# Reviewing an antibody Fv against the monooxygenase HmoA

A helical arginine stood out on the target, the heme-degrading monooxygenase HmoA from Micromonosporaceae: it met the starting antibody Fv through both a salt bridge and a backbone hydrogen bond. All structures here were computed models, and all binding outcomes were predictions drawn from them, not measurements.

Target sequence: MITPYWTRPEPPYHVAIFTITPSGTDPEGYAAMNERMVALAESQPGYLGRESAVLPDGSDLVVIYYADAESIRSWKQHPEHLVAQQLGRQKWLARYRVEVAHVERAYEFAADSDAAEDRPGPS

Starting design: VH: EVQLVQSGAEVKKPGSSVKVSCKASGGSFRSYAVSWVRQAPGQGLEWMGGIFVRYGFINYAQKFQGRVTITADESTSTAYMELSSLRSEDTAVYYCARYSFDYNYEGSWGQGTLVTVSS VL: NFMLTQPHSVSESPGKTVTISCTRSSGSIDDNYVYWYQQRPGSAPTTVIYRDKNRPSGVPDRFSGSIDSSSNSASLTISGLKTEDEADYYCQSLDSYTLNPVFGGGTKLTVL

Here is the predicted structure of the unmutated complex.
């Protein structure tokens, strides 16, 4: 599965890296809570963006980009996020790991993209 | 502005139960996390339990597990705490306190309800 | 779970500065925000500091909160003490695993 990249901000910034393995219990409740948490997180001060992928074992890898460490700490302690974490531990998640990192430098390359010139007019 | 108004003082006999109400006005009641905190005469604040209204998520302090029941009624914007098997050491002022689910936590406290347990 | 330890009492003269400590017994003070409540005799508590260092509307700027990671503690500092500051002060933090609030034992502030 190929996910389009969003434009990264210029360093420095912070990231929180989540590896999340669902339990399979109550998948509708999990999906509803996840949708609300994504929307709330996007509205928090210092949120810059996110990227996600599904790993070969079915786990989710999620990278969330933040302006600073306080933005991560503030979201971690948001009352609704705390409830979501507790319910996740109780029923929705088999395991998870969170890593917090400071991004000091970033490099990128993009080849010339003549494929983008193929899209016809309407929009 | 959020206001919490509690039910009036009660005098109870040992072995009975008391149910204290906490009516909220202002804001959305579904966004409330309501804690119940008591204070015995001359003593500090002691957390009893709480409810996150939107999620129906309820926690009890271990000391009160089995004796305390916390509920909320969205139609009346009212939280309740019921304490059973009352003893004289349960004589205290019982407070409800609200925590918002929004990012800007302000906190607010009810006026308190004196419960006196005497033989 | 953890405990929050406060001095039982502190006293200081009007116009001076007092600091009330709140020490966390296990885990890090940085794990969860610290809140401070003021309780005057016969009254319900009111919030004077939330999220470590923020003041609610109406709380004077002579009230400040701080965190000291090295001593695993939070502090409430009241400068320019006034007689109306005489009250009990409680710190509170959250156990993020259980979602249970933990209160400090309280500090009686006397303004002499």
């Amino acid at each position: 599965m190929i996910t389009p990249y969003w434009t990264r901000p210029e360093p420095p910034y912070h990231v929180a890296i989540f590896t999340i393995t669902p339990s399979g219990t109550d998948p509708e409740g999990y999906a509803a809570m996840n949708e609300r948490m994504v929307a709330l997180a996007e509205s928090q001060p210092g949120y810059l963006g996110r990227e996600s992928a599904v790993l070969p074992d079915g786990s989710d890898l999620v990278v969330i980009y933040y302006a600073d460490a306080e933005s991560i700490r503030s979201w971690k302690q948001h009352p609704e996020h705390l409830v979501a974490q507790q319910l996740g531990r109780q029923k929705w998640l088999a395991r998870y790991r969170v890593e917090v990192a400071h991004v000091e430098r970033a490099y990128e390359f993009a080849a010339d993209s003549d494929a983008a010139e193929d899209r016809p007019g309407p929009s | 502005e959020v206001q919490l108004v509690q039910s009036g003082a009660e005098v109870k006999k040992p072995g009975s139960s008391v149910k204290v109400s906490c009516k909220a006005s202002g804001g959305s009641f579904r966004s409330y996390a309501v804690s119940w905190v008591r204070q015995a005469p001359g003593q500090g604040l002691e957390w009893m339990g709480g409810i996150f209204v939107r999620y129906g998520f309820i926690n009890y302090a271990q000391k009160f597990q089995g004796r305390v029941t916390i509920t909320a009624d969205e139609s009346t914007s009212t939280a309740y705490m019921e304490l059973s098997s009352l003893r004289s050491e349960d004589t205290a002022v019982y407070y409800c306190a609200r925590y918002s689910f929004d990012y800007n936590y302000e906190g607010s406290w009810g006026q308190g309800t004196l419960v006196t347990v005497s033989s | 779970n953890f405990m929050l330890t406060q001095p039982h009492s502190v006293s200081e003269s009007p116009g001076k500065t007092v600091t009330i400590s709140c020490t966390r017994s296990s885990g890090s003070i940085d794990d969860n925000y610290v809140y401070w409540y003021q309780q005057r005799p016969g009254s319900a508590p009111t919030t004077v500091i939330y999220r470590d260092k923020n003041r609610p509307s109406g709380v004077p700027d002579r009230f400040s909160g701080s965190i000291d990671s090295s001593s695993n503690s939070a502090s409430l500092t009241i400068s320019g003490l006034k007689t109306e500051d005489e009250a009990d002060y409680y710190c509170q933090s959250l156990d993020s695993y259980t979602l249970n609030p933990v209160f400090g034992g309280g500090t009686k502030l006397t303004v002499l």

Numbering runs sequentially along each chain, not by an antibody scheme. Binder residues are marked heavy or light, and unmarked residues belong to the target.

That arginine, Arg73, paired with light Asp52, while light Tyr33 lay across Arg73, Ser74 and Gln77. Aromatic side chains of heavy CDR2 gathered around Val83, heavy CDR3 reached Pro45 and Pro79, and light CDR3 met the helix from Leu82 to Arg89.

## Round 1: heavy Arg54 to Glu, light Tyr97 to Arg

With heavy Arg54 to Glu and light Tyr97 to Arg, the predicted verdict for binding was severe impairment. Heavy Arg54 had formed a salt bridge with Glu80, despite lying near Arg36, and light Tyr97 had rested against Arg89. The mutant could not be placed reliably on the target. Repulsion from Glu80 and Arg89 was a plausible cause, and the starting design remained the running best.

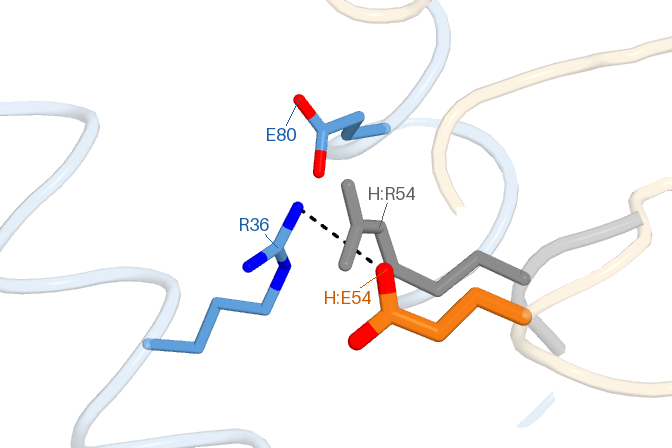
Heavy Arg54 to Glu beside Arg36 and Glu80, with the old side chain gray, the new one orange and target residues blue. In every panel, a dashed line is a polar contact in that particular model; the description keeps to bonds found in a majority of the models.

## Round 2: heavy Phe57 to Tyr, heavy Phe101 to Asn

Following heavy Phe57 to Tyr and heavy Phe101 to Asn, the Fv was predicted to bind more strongly. The tyrosine kept the ring's packing against Val83, Gln86 and Leu87 and added a hydrogen bond to Gln86. The asparagine stayed against Pro79 and bonded to the Gln77 backbone, although elsewhere heavy Tyr55 lost its bond to Arg36. Adding polar contacts while preserving packing probably helped. Both mutations were carried forward.

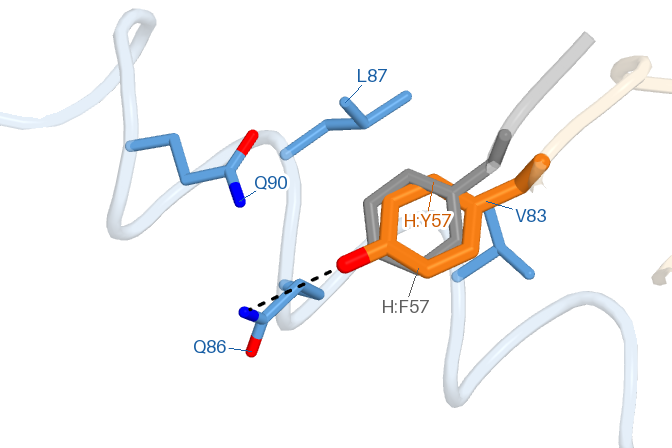
Heavy Phe57 to Tyr with Val83, Gln86, Leu87 and Gln90.

## Round 3: heavy Tyr55 to His, heavy Tyr103 to Leu

The binder bearing heavy Tyr55 to His and heavy Tyr103 to Leu was expected to engage about as tightly as the running best. Histidine reproduced the tyrosine's contacts with Met33, Glu80 and Val83, including the Glu80 hydrogen bond, as a polar ring can. Leucine kept Pro45 but let go of Ser74. Neither was adopted.

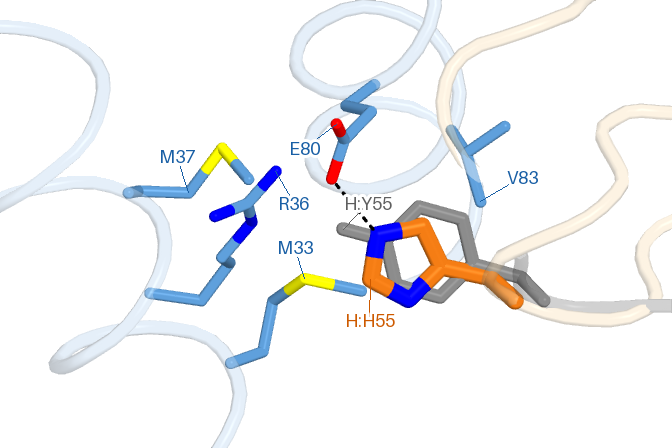
Heavy Tyr55 to His with Met33, Arg36, Met37, Glu80 and Val83.

## Round 4: heavy Tyr99 to Val, light Tyr33 to Glu

Predicted affinity for heavy Tyr99 to Val with light Tyr33 to Glu was compromised. Heavy Tyr99 had only grazed Pro79, and valine made no lasting contact. Light Tyr33 had covered Glu70, Arg73, Ser74 and Gln77 with packing and hydrogen bonds, whereas glutamate merely brushed Ser74 and Gln77. Losing that ring and bringing an acid near Glu70 seemed the likelier cost. The pair was dropped.

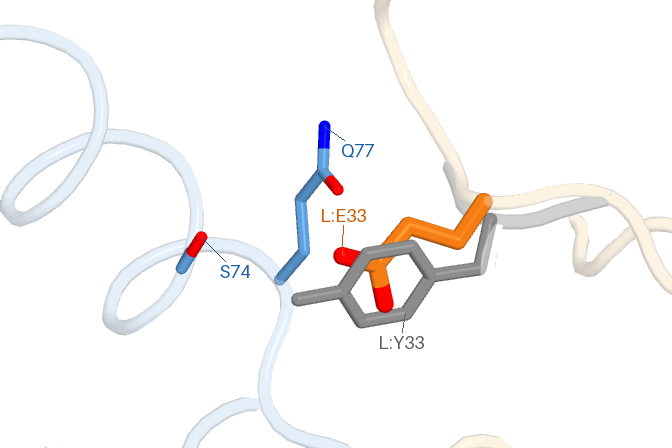
Light Tyr33 to Glu near Ser74 and Gln77, with the old binder laid onto the new pose.

## Round 5: heavy Arg54 to Lys, heavy Tyr103 to Gln

Introducing heavy Arg54 to Lys and heavy Tyr103 to Gln gave looser modelled binding. Lysine preserved the Glu80 salt bridge but lost arginine's packing against Arg36 and Glu80, while remaining near the positive charge of Arg36. Glutamine held Pro45 but not Ser74. Charge alone may not have replaced arginine's flat guanidinium group, though either mutation could have been responsible. Neither was kept.

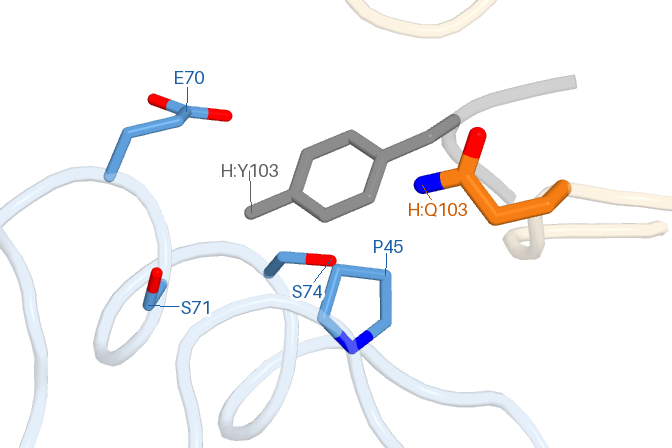
Heavy Tyr103 to Gln with Pro45, Glu70, Ser71 and Ser74.

## Round 6: heavy Tyr55 to Thr, light Leu99 to Phe

With heavy Tyr55 to Thr and light Leu99 to Phe, the computed verdict was impairment. Threonine reached only Val83, giving up Met33 and the Glu80 hydrogen bond. Phenylalanine kept Leu82 but exchanged Val83 and Gln86 for Gln85. The short threonine may have left a gap, although its effect was not isolated. The running best stood.

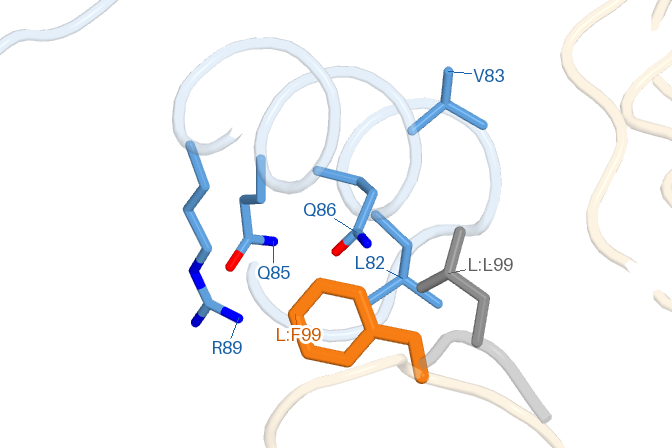
Light Leu99 to Phe with Leu82, Val83, Gln85, Gln86 and Arg89.

## Round 7: heavy Arg54 to Ser, light Asp30 to Phe

Following heavy Arg54 to Ser and light Asp30 to Phe, the Fv was predicted to bind more weakly. Serine had no stable contact with the target, so the Glu80 salt bridge disappeared. Phenylalanine retained the backbone hydrogen bond to Arg73 and added packing there, apparently too little to compensate. Both were discarded.

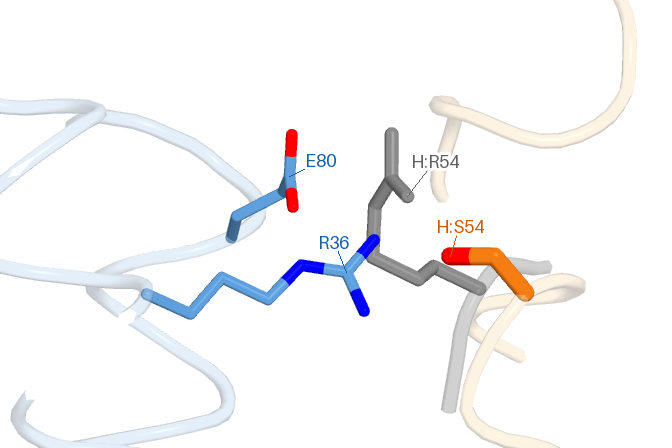
Heavy Arg54 to Ser with Arg36 and Glu80.

## Round 8: heavy Arg54 to Gly, light Asp52 to Tyr

The binder bearing heavy Arg54 to Gly and light Asp52 to Tyr was expected to engage far less tightly than the running best. The original residues had formed salt bridges with Glu80 and Arg73, respectively, which neither replacement could make. No dependable pose emerged, so blaming those lost charge pairs remained an inference. Neither mutation went forward.

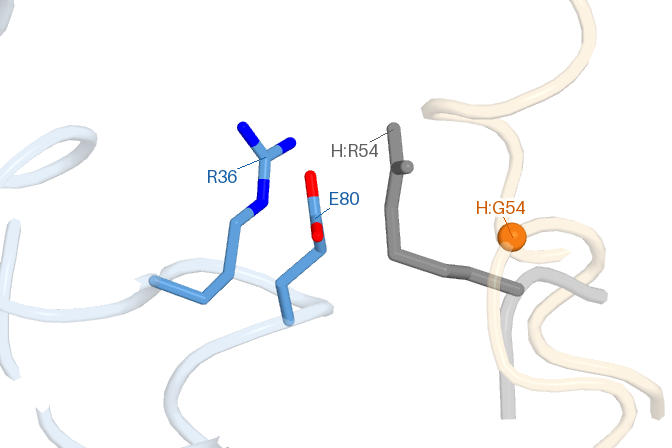
Heavy Arg54 to Gly with Arg36 and Glu80.

## Round 9: light Asn32 to Asp, light Tyr33 to Trp

Computed affinity for light Asn32 to Asp with light Tyr33 to Trp was compromised. Where asparagine had skimmed the surface, aspartate made a backbone hydrogen bond to Arg73 and also bonded to Gln77. Tryptophan covered the same residues as tyrosine but lost its hydrogen bonds to Glu70, Ser74 and Gln77. That loss may have mattered, but the added charge could also have hurt. The pair was dropped.

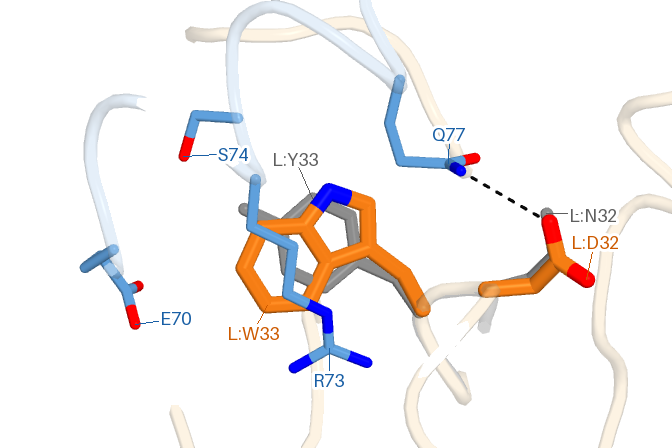
Light Tyr33 to Trp and light Asn32 to Asp with Glu70, Arg73, Ser74 and Gln77.

## Round 10: light Ile29 to Phe, light Leu99 to Phe

Introducing light Ile29 to Phe and light Leu99 to Phe gave tighter predicted binding. Light Phe29 turned a glancing contact with Arg73 into a backbone hydrogen bond. Light Phe99 left Val83 but spread across Leu82, Gln85, Gln86 and Arg89, whose aliphatic portions can support a ring. Light Tyr97 and light Thr98 gained backbone bonds to Arg89 and Gln86, and heavy Phe52 took over packing against Glu80 from heavy Arg54.

Light Phe99 had also appeared in round 6, so its companion mutation evidently mattered, and neither change earned sole credit. Both joined the running best.

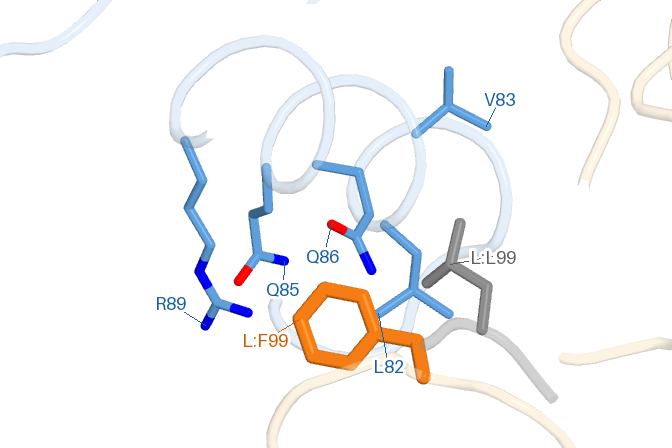
Light Leu99 to Phe with Leu82, Val83, Gln85, Gln86 and Arg89.

## Round 11: heavy Tyr55 to His, heavy Asn101 to Lys

With heavy Tyr55 to His and heavy Asn101 to Lys, the predicted verdict was impairment. Histidine again preserved the tyrosine's contacts. Lysine lost the bond to the Gln77 backbone and only grazed His78 and Pro79, while heavy Phe52 slipped off Glu80. Since histidine had been tolerated in round 3, small losses may have accumulated here. Neither was kept.

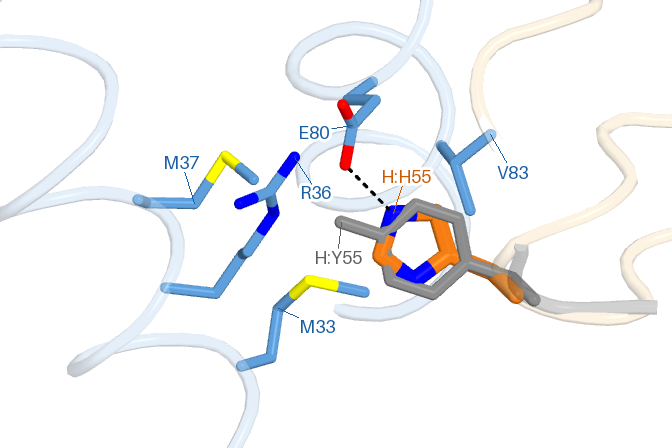
Heavy Tyr55 to His with Met33, Arg36, Met37, Glu80 and Val83.

## Round 12: heavy Asn101 to Lys, light Asp30 to Glu

Following heavy Asn101 to Lys and light Asp30 to Glu, the Fv was predicted to bind about as strongly as before. Lysine again gave up Gln77 and scarcely reached Pro79. Glutamate kept the backbone bond to Arg73, which needed no particular side chain. The asparagine's bond thus appeared dispensable in this setting, and the running best stayed unchanged.

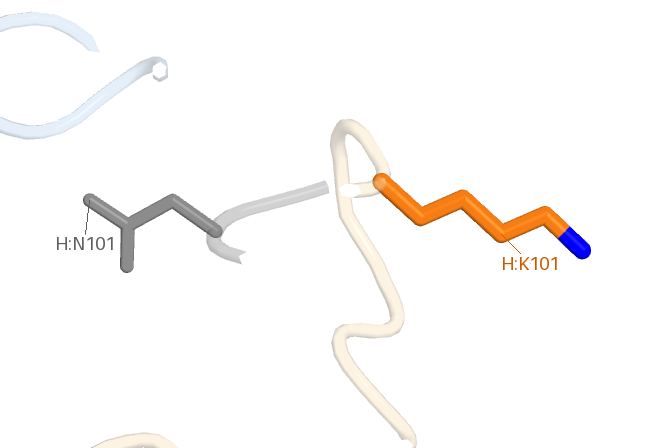
Heavy Asn101 to Lys, with the old binder laid onto the new pose and no target residue close enough to draw.

## Round 13: heavy Asp102 to Thr, light Asn32 to Asp

The binder bearing heavy Asp102 to Thr and light Asn32 to Asp was modelled to engage less tightly than the running best. Heavy Asp102 had made no persistent contact, and threonine just brushed His78. Light Asp32 again gained a backbone bond to Arg73. These contacts did not explain the decline, and both mutations were discarded.

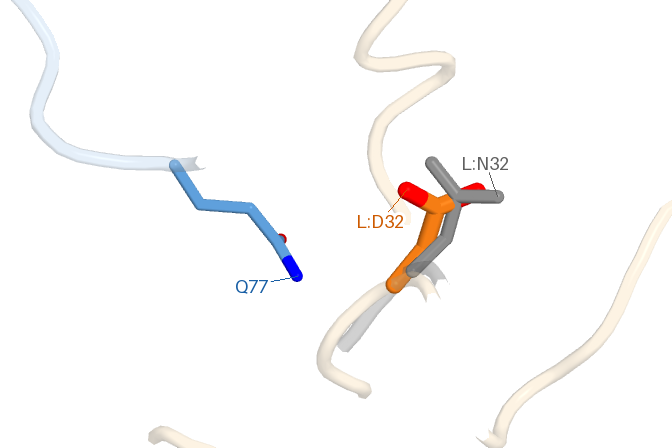
Light Asn32 to Asp with Gln77.

## Round 14: heavy Asn101 to Lys, heavy Tyr103 to His

Predicted affinity for heavy Asn101 to Lys with heavy Tyr103 to His was essentially unaltered. Lysine once more lost Gln77. Histidine stayed against Pro45 and traded a hydrogen bond with Ser74 for one with Gln44, while light Arg51 picked up Ser74. The exchanges may have balanced out, and neither mutation was adopted.

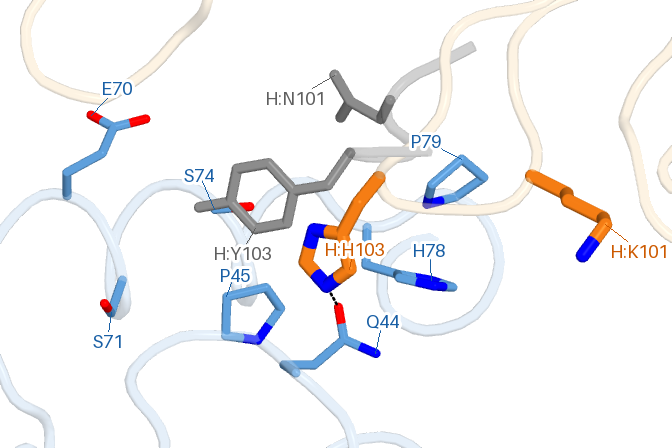
Heavy Tyr103 to His and heavy Asn101 to Lys with target residues including Gln44, Pro45, Ser74, His78 and Pro79.

## Round 15: heavy Tyr57 to Phe, heavy Asn101 to Tyr

Introducing heavy Tyr57 to Phe and heavy Asn101 to Tyr left computed binding roughly steady. Phenylalanine kept the packing but lost the hydroxyl's bond, which by then went to Gln90. Heavy Tyr101 lay against His78 and Pro79 and bonded to the backbone of Ser74 instead of Gln77. Heavy Asn59 gained a bond to Gln86 as light Thr98 lost one. New contacts seemingly offset the losses, and the running best stood.

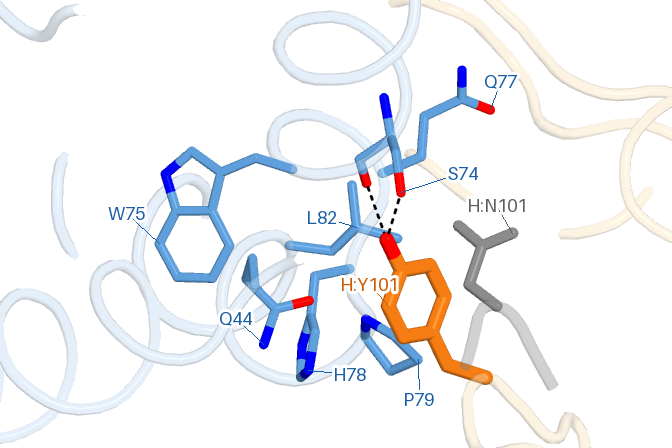
Heavy Asn101 to Tyr with target residues including Ser74, Gln77, His78 and Pro79.

## The resulting design and what HmoA wants

The best design overall came from round 10 and carried heavy Phe57 to Tyr, heavy Phe101 to Asn, light Ile29 to Phe and light Leu99 to Phe. It was predicted to bind better than the start, with moderate confidence in its modelled interface.

Final design: VH: EVQLVQSGAEVKKPGSSVKVSCKASGGSFRSYAVSWVRQAPGQGLEWMGGIFVRYGYINYAQKFQGRVTITADESTSTAYMELSSLRSEDTAVYYCARYSNDYNYEGSWGQGTLVTVSS VL: NFMLTQPHSVSESPGKTVTISCTRSSGSFDDNYVYWYQQRPGSAPTTVIYRDKNRPSGVPDRFSGSIDSSSNSASLTISGLKTEDEADYYCQSLDSYTFNPVFGGGTKLTVL

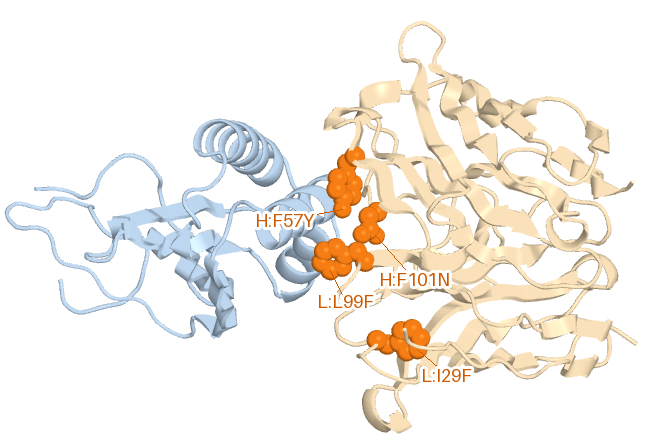
The whole final complex, with the target pale blue, the binder pale orange and side chains that differ from the start as orange spheres.

Because mutations came in pairs, preferences at single positions remained inferences. The predictions favored arginine at heavy 54 facing Glu80, aspartate at light 52 facing Arg73, and tyrosine at light 33 for packing and hydrogen bonding from Glu70 to Gln77. Around Val83 they favored a hydrogen-bonding ring at heavy 55 and an aromatic at heavy 57, alongside the untested heavy Phe52. They also favored phenylalanines together at light 29 and 99, and asparagine or tyrosine at heavy 101 to reach the target backbone. Heavy 103 and light 30 tolerated some variation.

The predictions argued against replacing heavy Arg54 or light Tyr33, removing the ring at heavy 55, putting aspartate at light 32, or setting like charges opposite Glu80 and Arg89.